Our target is a HicB family antitoxin from Gammaproteobacteria, part of a type II toxin-antitoxin system, and the sequence here may be just one domain of it. The site we are looking at spans a helix, the neighboring strands and their connecting loops, and mixes nonpolar side chains with acidic ones.

Here is the target: MFDPTEYNITIRKVIIDGESVFEATIKELPDVAEYADSYSEAYELAIDTIETAAAMFAQAGKPFPSPYKQEQDYCATPILGYT

And here is the starting binder, a 118-residue nanobody: QVQLQESGGGLVQAGGSLRLSCAGSGRHFRPLFMAWFRQAPGKEREFVSSIASILNATVYRDSVKGRFTIARDNAANAVYLQMNSLKPEDTAVYYCAAGRREYNYAYWGQGTQVTVSS

Predicted starting complex, target first:
Amino acid sequence: MFDPTEYNITIRKVIIDGESVFEATIKELPDVAEYADSYSEAYELAIDTIETAAAMFAQAGKPFPSPYKQEQDYCATPILGYT
Amino acid sequence: QVQLQESGGGLVQAGGSLRLSCAGSGRHFRPLFMAWFRQAPGKEREFVSSIASILNATVYRDSVKGRFTIARDNAANAVYLQMNSLKPEDTAVYYCAAGRREYNYAYWGQGTQVTVSS
Repeated sequence: MFDPTEYNITIRKVIIDGESVFEATIKELPDVAEYADSYSEAYELAIDTIETAAAMFAQAGKPFPSPYKQEQDYCATPILGYT
Repeated sequence: QVQLQESGGGLVQAGGSLRLSCAGSGRHFRPLFMAWFRQAPGKEREFVSSIASILNATVYRDSVKGRFTIARDNAANAVYLQMNSLKPEDTAVYYCAAGRREYNYAYWGQGTQVTVSS
């Protein structure tokens, strides 16, 4: 089932024109960015954009990108720095 | 404050061309959809064309397909409407609109007059 919370959203505080804002970017949708006055607003905008993008891909008959998986980190060797 | 400013309207003879521009400004102005609407005297405002930041997907009113082309410059927060093969029935005030939902535009410009003489 489609779940927008599985997407790779990055939220950072940035300075634009001398003012601090929160920027949300989505790894799977690199052409979009959202800006808000708080982390929670930036996150909500990013979720909204993912839902909107999924609907637009469906209307265009195109498959929507799946969430990018992180490289799996196995806990089989908790000291991965043991070289 | 978000502001939209249209330009490029004017008087043109039938068969001619005009290019409309709309520039957006504002602190957090990142609309997902930008669109052009038009309103002729005594008529309801009608959709002309839209473009989305996602996929650069475009939609056109049937009566303008093949004659009008919408384009978007995301870096400039601008949208353009190239209008070719203009007809007298294209005469209207053209409005720029922007929002986060297709067909639910929160921001509107003041409009620019396009007059096509026969």

Numbering runs straight along each chain and follows no antibody scheme. At the outset, the binder's CDR1 reaches from the target's strands to its helix, CDR2 lies against the target's A53, M56 and F57, and CDR3 offers arginines to the target's E34 and D48. Every structure and every effect on binding is computed, and none has been checked by experiment. A script chooses the edits, always in the binder, and we compare each variant with the working design, the best one so far.

## Variant 1: L32N

We begin with L32N in CDR1, where the leucine rests against T49 and T52 on the target's helix.

The variant ranks lower, and we keep the starting design. No reliable pose emerges, so we cannot say what the asparagine touches. Threonine has a methyl group as well as a hydroxyl, and a leucine probably covers those methyls better than a short, polar amide can.

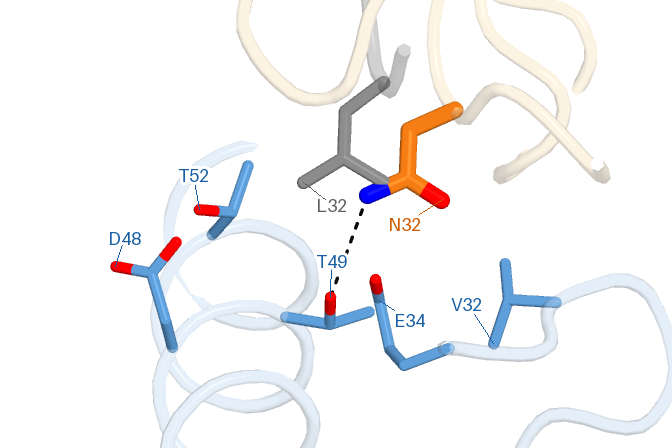
L32N is shown beside the target's V32, E34, T49 and T52, with the old side chain in gray, the new one in orange and target residues in blue. Dashes in these pictures mark polar contacts in a single prediction; some don't hold up in repeat predictions, and the text doesn't count them.

## Variant 2: R101S

Over in CDR3, R101S replaces an arginine that forms a salt bridge with the target's D48.

Predicted affinity hardly moves, and the edit is not kept. The serine finds no lasting partner, while the binder's L32 picks up the target's V32. Why would a salt bridge matter so little? Perhaps because the binder's R100 also pairs with D48, making a second arginine there redundant.

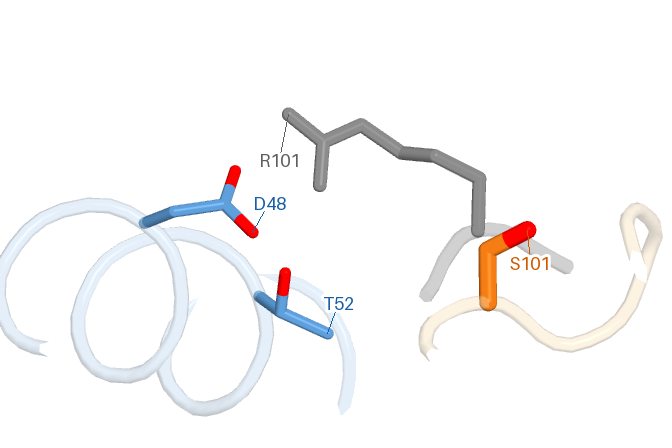
R101S is shown with the target's D48 and T52.

## Variant 3: I54P

Now consider I54P in CDR2. The isoleucine sits against the target's A53, M56 and F57.

This variant ranks higher and becomes the working design. Proline keeps those partners and adds the target's L29 and V32. The binder's L55 gains the target's M56, and the binder's R30 shifts from the target's Y35 to its V32 and A33. Proline is compact and nonpolar, and its ring restrains the backbone, so it may hold the loop in a shape that suits this hydrophobic patch.

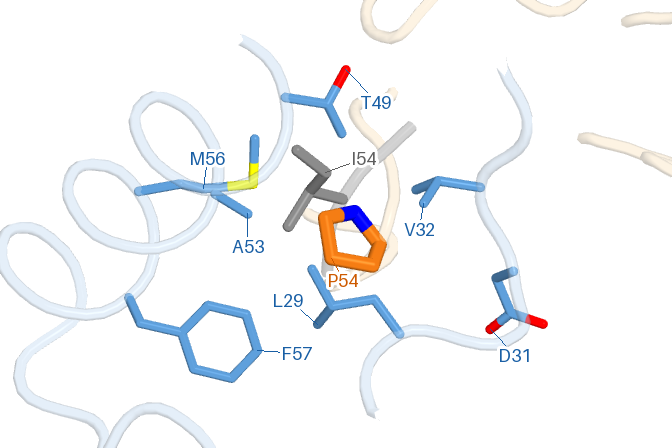
I54P is shown among the target's L29, V32, A53, M56 and F57.

## Variant 4: A52S+S53N

Staying in CDR2, we have A52S+S53N. The alanine lies against the target's M56, and the serine only grazes the target's V32 and M56.

Predicted affinity rises sharply, and both edits join the working design. The binder's S52 still touches M56, while its N53 forms a hydrogen bond to the backbone of the target's D31. The binder's R30 lets go of the target's V32. Asparagine reaches farther than serine, and loops often leave backbone groups free for such a bond. That is an appealing explanation, but with two edits arriving together we cannot credit either alone.

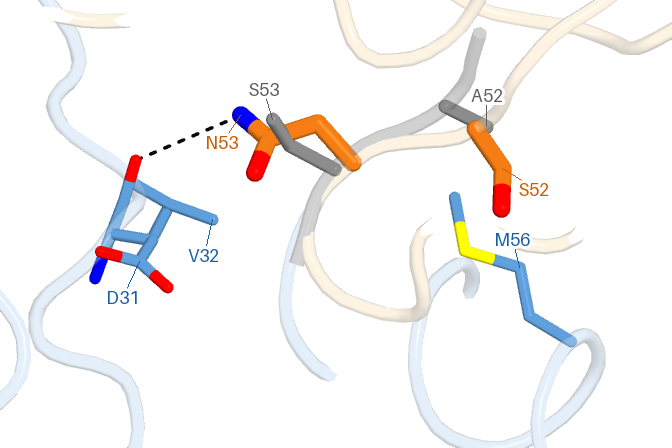
A52S+S53N is shown with the target's D31, V32 and M56.

## Variant 5: H28I+L55F

H28I+L55F changes two loops. In the working design, the CDR1 histidine leans on the target's Y35, and the CDR2 leucine on the target's M56 and F57.

The pair ranks far lower, and we drop it. The isoleucine has no stable contact. The phenylalanine keeps M56 and F57 and extends to the target's A60, but among several shifts nearby, the binder's P54 loses the target's A53 and M56. The larger ring may be prying its neighbor away, although the edit at position 28 could also be responsible.

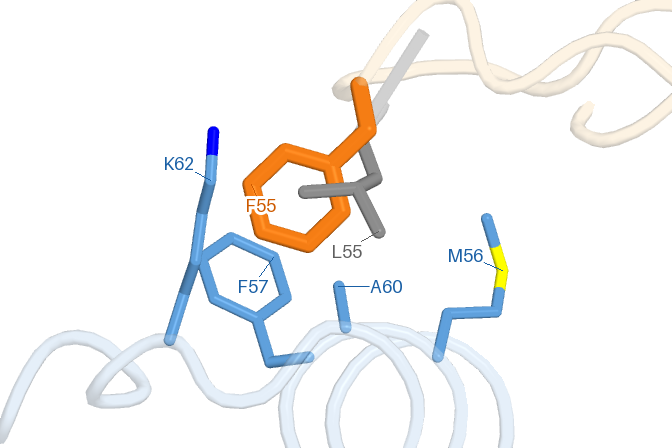
The L55F edit is shown with the target's M56, F57, A60 and K62.

## Variant 6: L32Q

With L32Q we return to the binder leucine that lies on the target's T49 and T52.

Here predicted affinity falls steeply, so the leucine stays. Notice that the glutamine does make hydrogen bonds, to the target's E34 and T49. But an amide must give up its bonds to water to make them, and the leucine's packing is gone. Taken with L32N, this suggests that nonpolar contact is worth more at this spot than polar pairing.

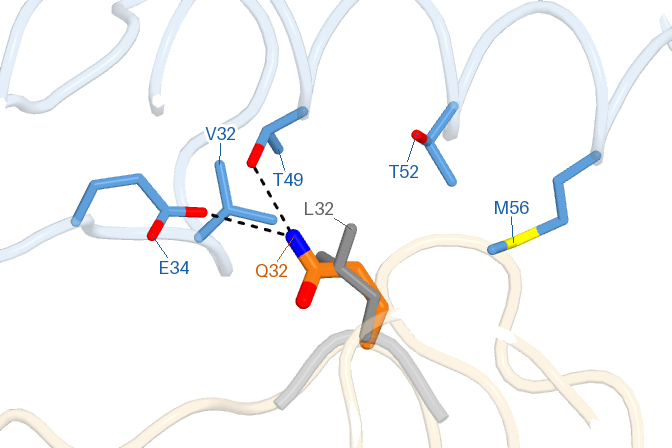
L32Q is shown with the target's E34, T49, T52 and M56.

## Variant 7: F29A+R100V

Next comes F29A+R100V. The binder's F29 just brushes the target's Y35. Its R100 forms salt bridges with the target's E34 and D48, and hydrogen bonds to the target's T49 and the backbone of L45.

The result ranks far below the working design and is discarded. There is no dependable pose to inspect. Valine can supply none of arginine's polar interactions, which makes it the natural suspect, but removing the phenylalanine might also unsettle CDR1.

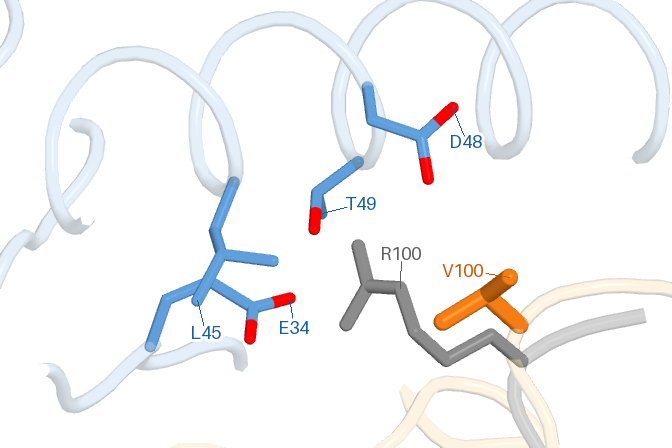
The R100V edit is shown with the target's E34, L45, D48 and T49.

## Variant 8: N53S+P54I

N53S+P54I restores two starting residues in CDR2. The asparagine bonds to the backbone of the target's D31, and the proline nestles against the target's V32, A53 and M56.

Predicted affinity falls a long way, and the working design stands. The serine merely skims the target's V32, and the backbone bond disappears. The isoleucine touches the target's T52, A53, M56 and F57, and CDR1 gains contacts too, so a longer list of contacts need not mean a better rank. Since the binder still carries S52, that serine alone evidently cannot sustain the earlier gains.

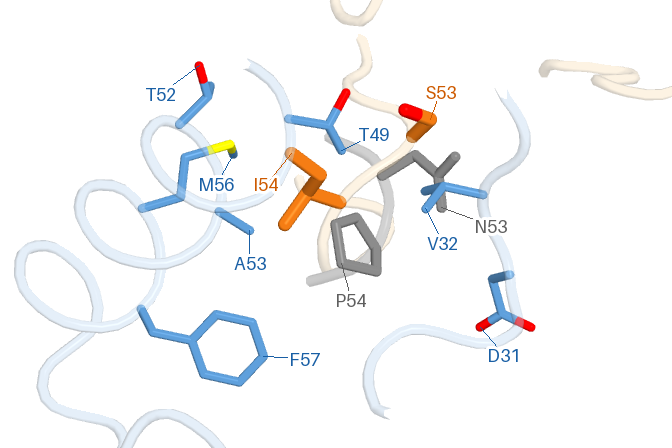
N53S+P54I is shown with the target's D31, V32, T52, A53, M56 and F57.

## Variant 9: L55A

L55A shortens the CDR2 leucine that rests on the target's M56 and F57.

The two designs rank about level, and we keep the leucine. Alanine still reaches both residues, and its backbone forms a hydrogen bond with the target's K62. The binder's R27 also gains a backbone bond to the target's Y35, and its L32 meets the target's M56. Either leucine's extra bulk contributes little, or these adjustments make up for it.

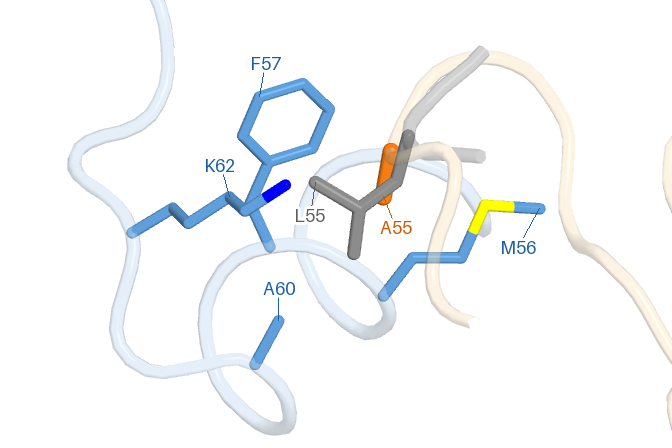
L55A is shown with the target's M56, F57, A60 and K62.

## Variant 10: A106D

A106D puts a negative charge in CDR3, at an alanine with no persistent contact with the target.

Predicted affinity is essentially unchanged, and the edit is left behind. The aspartate makes no lasting contact either. It presumably sits too far from the target's acidic groups for repulsion to matter.

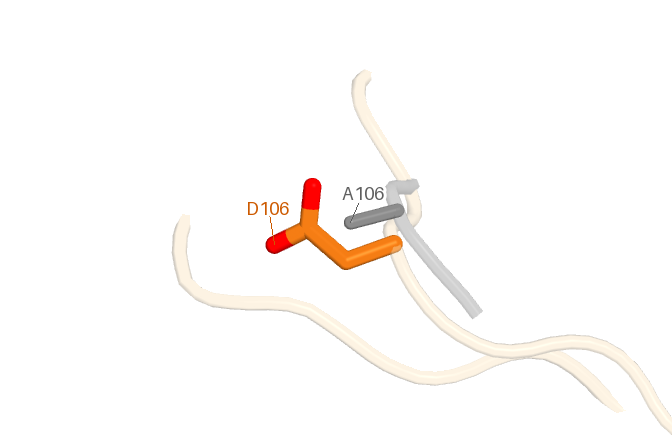
A106D is shown with no target residue near enough to draw.

## Variant 11: P54Y

Back in CDR2, P54Y puts an aromatic ring in place of the proline that meets the target's V32, A53 and M56.

This one ranks much lower, with no trustworthy pose, so proline remains. A space that accepts isoleucine and favors proline may be too tight for tyrosine, and the loop also loses proline's backbone restraint.

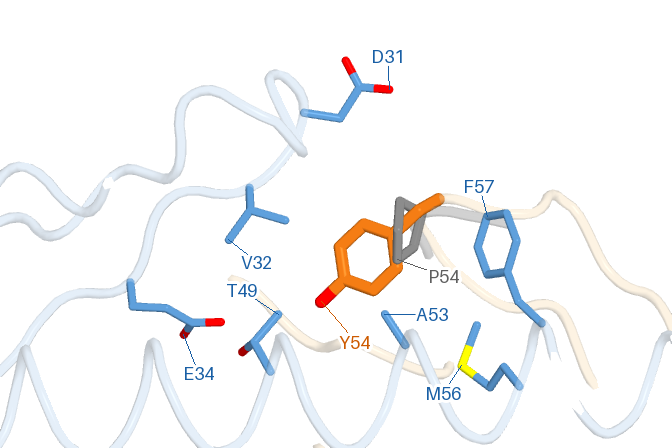
P54Y is shown among the target's D31, V32, A53, M56 and F57.

## Variant 12: L55R

One residue along, L55R introduces a long, positive side chain where leucine touches the target's M56 and F57.

We see a large fall in predicted affinity and set the variant aside. The complex has no convincing pose. Because alanine is tolerated here, losing leucine is unlikely to be the whole problem. More plausibly, arginine's size and charge fit poorly beside a nonpolar patch bordered by the target's positive K62.

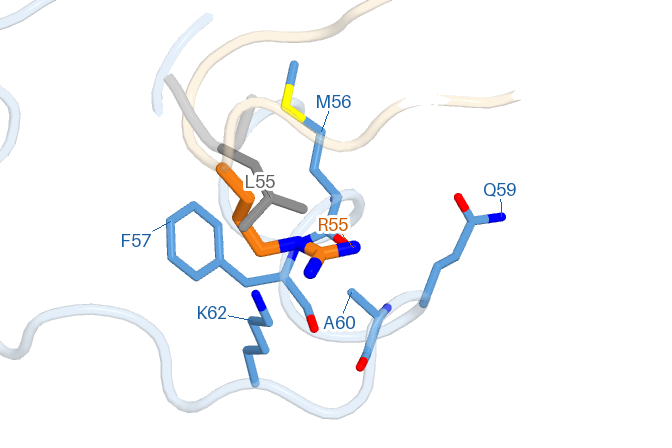
L55R, laid onto the working design's pose, is shown with the target's M56, F57, Q59 and K62.

## Variant 13: S52P+R100Q

In S52P+R100Q, the binder's serine is the one touching the target's M56, and its arginine is the one linking the target's E34, L45, D48 and T49.

The variant ranks far lower and is not kept. Again we have no reliable pose. Glutamine can form hydrogen bonds but cannot balance the acidic pair, and proline could distort CDR2 at this position. Both replacements of R100 fare badly, though each comes with a second edit that may share the blame.

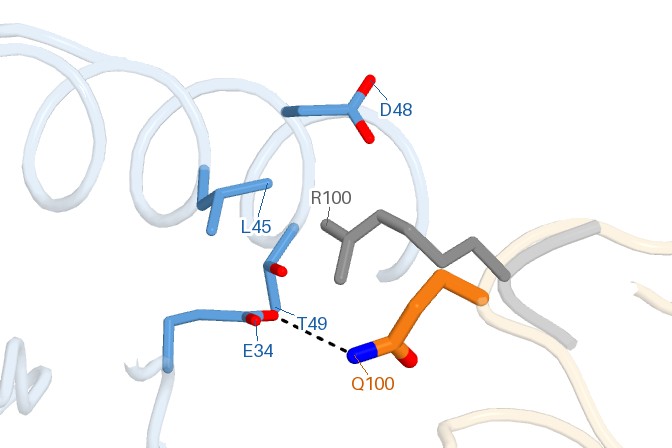
The R100Q edit is shown with the target's E34, L45, D48 and T49.

## Variant 14: S52A+N53T

Now take S52A+N53T, at the binder serine beside the target's M56 and the binder asparagine bonded to the backbone of the target's D31.

Predicted affinity falls heavily, and we retain the serine and asparagine. Alanine keeps the M56 contact. Threonine touches D31 but makes no hydrogen bond, perhaps because it is too short, and the binder's R30 moves from the target's A33 to Y35. As with N53S+P54I, losing the backbone bond accompanies a large drop, though neither variant isolates it.

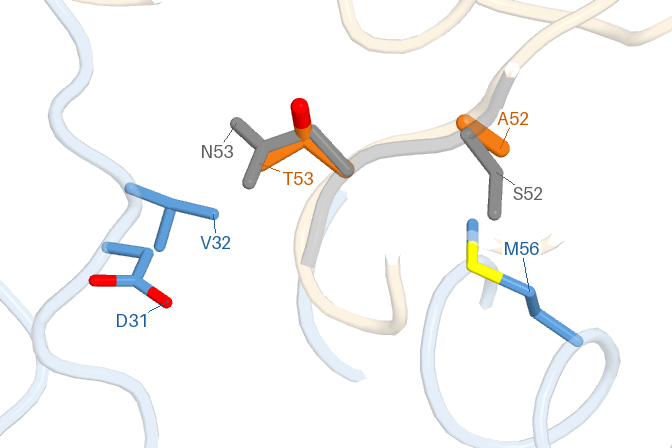
S52A+N53T is shown with the target's D31, V32 and M56.

## Variant 15: E102G

E102G removes the side chain of a CDR3 glutamate that makes only glancing contact with the target's Q59.

It ranks far lower, no dependable pose is found, and the glutamate stays. The contacts do not explain this. One possibility is that glycine loosens CDR3 and so misplaces the binder's nearby R100.

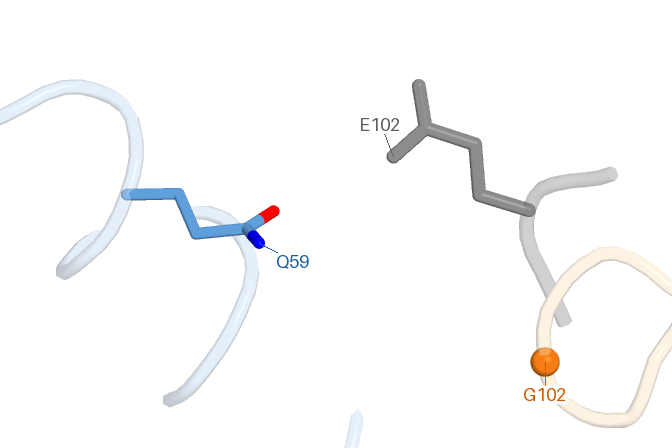
E102G, laid onto the working design's pose, is shown with the target's Q59.

## Variant 16: H28M

H28M swaps the CDR1 histidine that leans on the target's Y35 for a flexible, nonpolar methionine.

Predicted affinity rises, and this becomes the working design. The methionine itself has no steady partner on the target. Instead, the binder's R27 and F29 settle onto Y35, and F29 also reaches the target's A33. Meanwhile the binder's R30 loses A33, and its P54 loses the target's V32 and M56. The benefit seems indirect, through a rearranged CDR1. It also suggests that losing the histidine's contact cannot by itself explain the result for H28I+L55F.

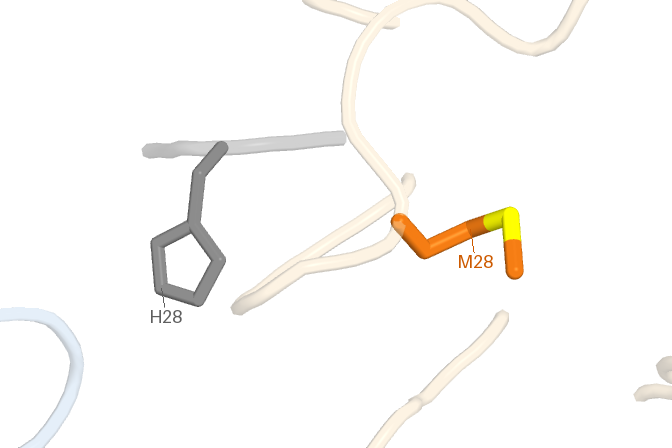
H28M is shown with the previous binder laid onto the new pose and no target residue close enough to draw.

## What the target asks of a binder

The best design overall carries H28M+A52S+S53N+I54P. It ranks far higher than the start, and its interface is predicted with confidence.

Here is its sequence: QVQLQESGGGLVQAGGSLRLSCAGSGRMFRPLFMAWFRQAPGKEREFVSSISNPLNATVYRDSVKGRFTIARDNAANAVYLQMNSLKPEDTAVYYCAAGRREYNYAYWGQGTQVTVSS

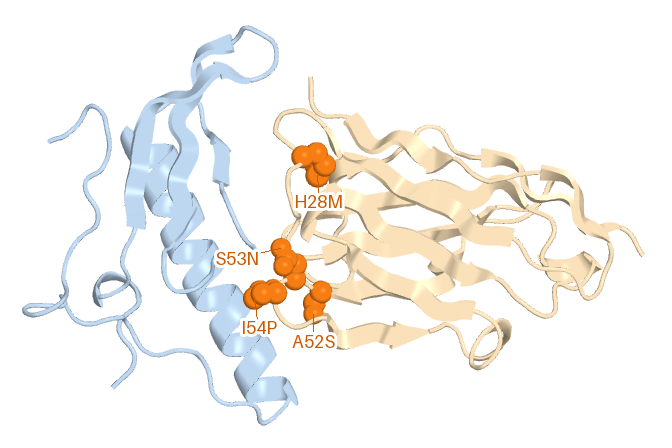
The whole final complex is shown with the target in pale blue, the binder in pale orange and the side chains that differ from the start as orange spheres.

So what do the predictions favor? Along the target's helix, they favor nonpolar side chains of modest size: the binder's L32 on the target's T49 and T52, and a compact P54 against the target's A53 and F57. At binder position 55, on the target's M56 and F57, leucine and alanine do about equally well.

Around that patch, they favor well-placed polar groups. The binder's N53, alongside S52, bonds to the backbone of the target's D31, and its R100 bridges the target's E34 and D48, although the evidence for both comes from paired edits. The binder's R27 pairs with the target's E19 and D37 and, with methionine at position 28, joins F29 in covering the target's Y35. Binder positions 101 and 106 tolerate the changes tried.

The predictions argue against amides at binder position 32, a bulky aromatic at 54, arginine at 55 and glycine at 102, and they give reason for caution about giving up N53 or R100.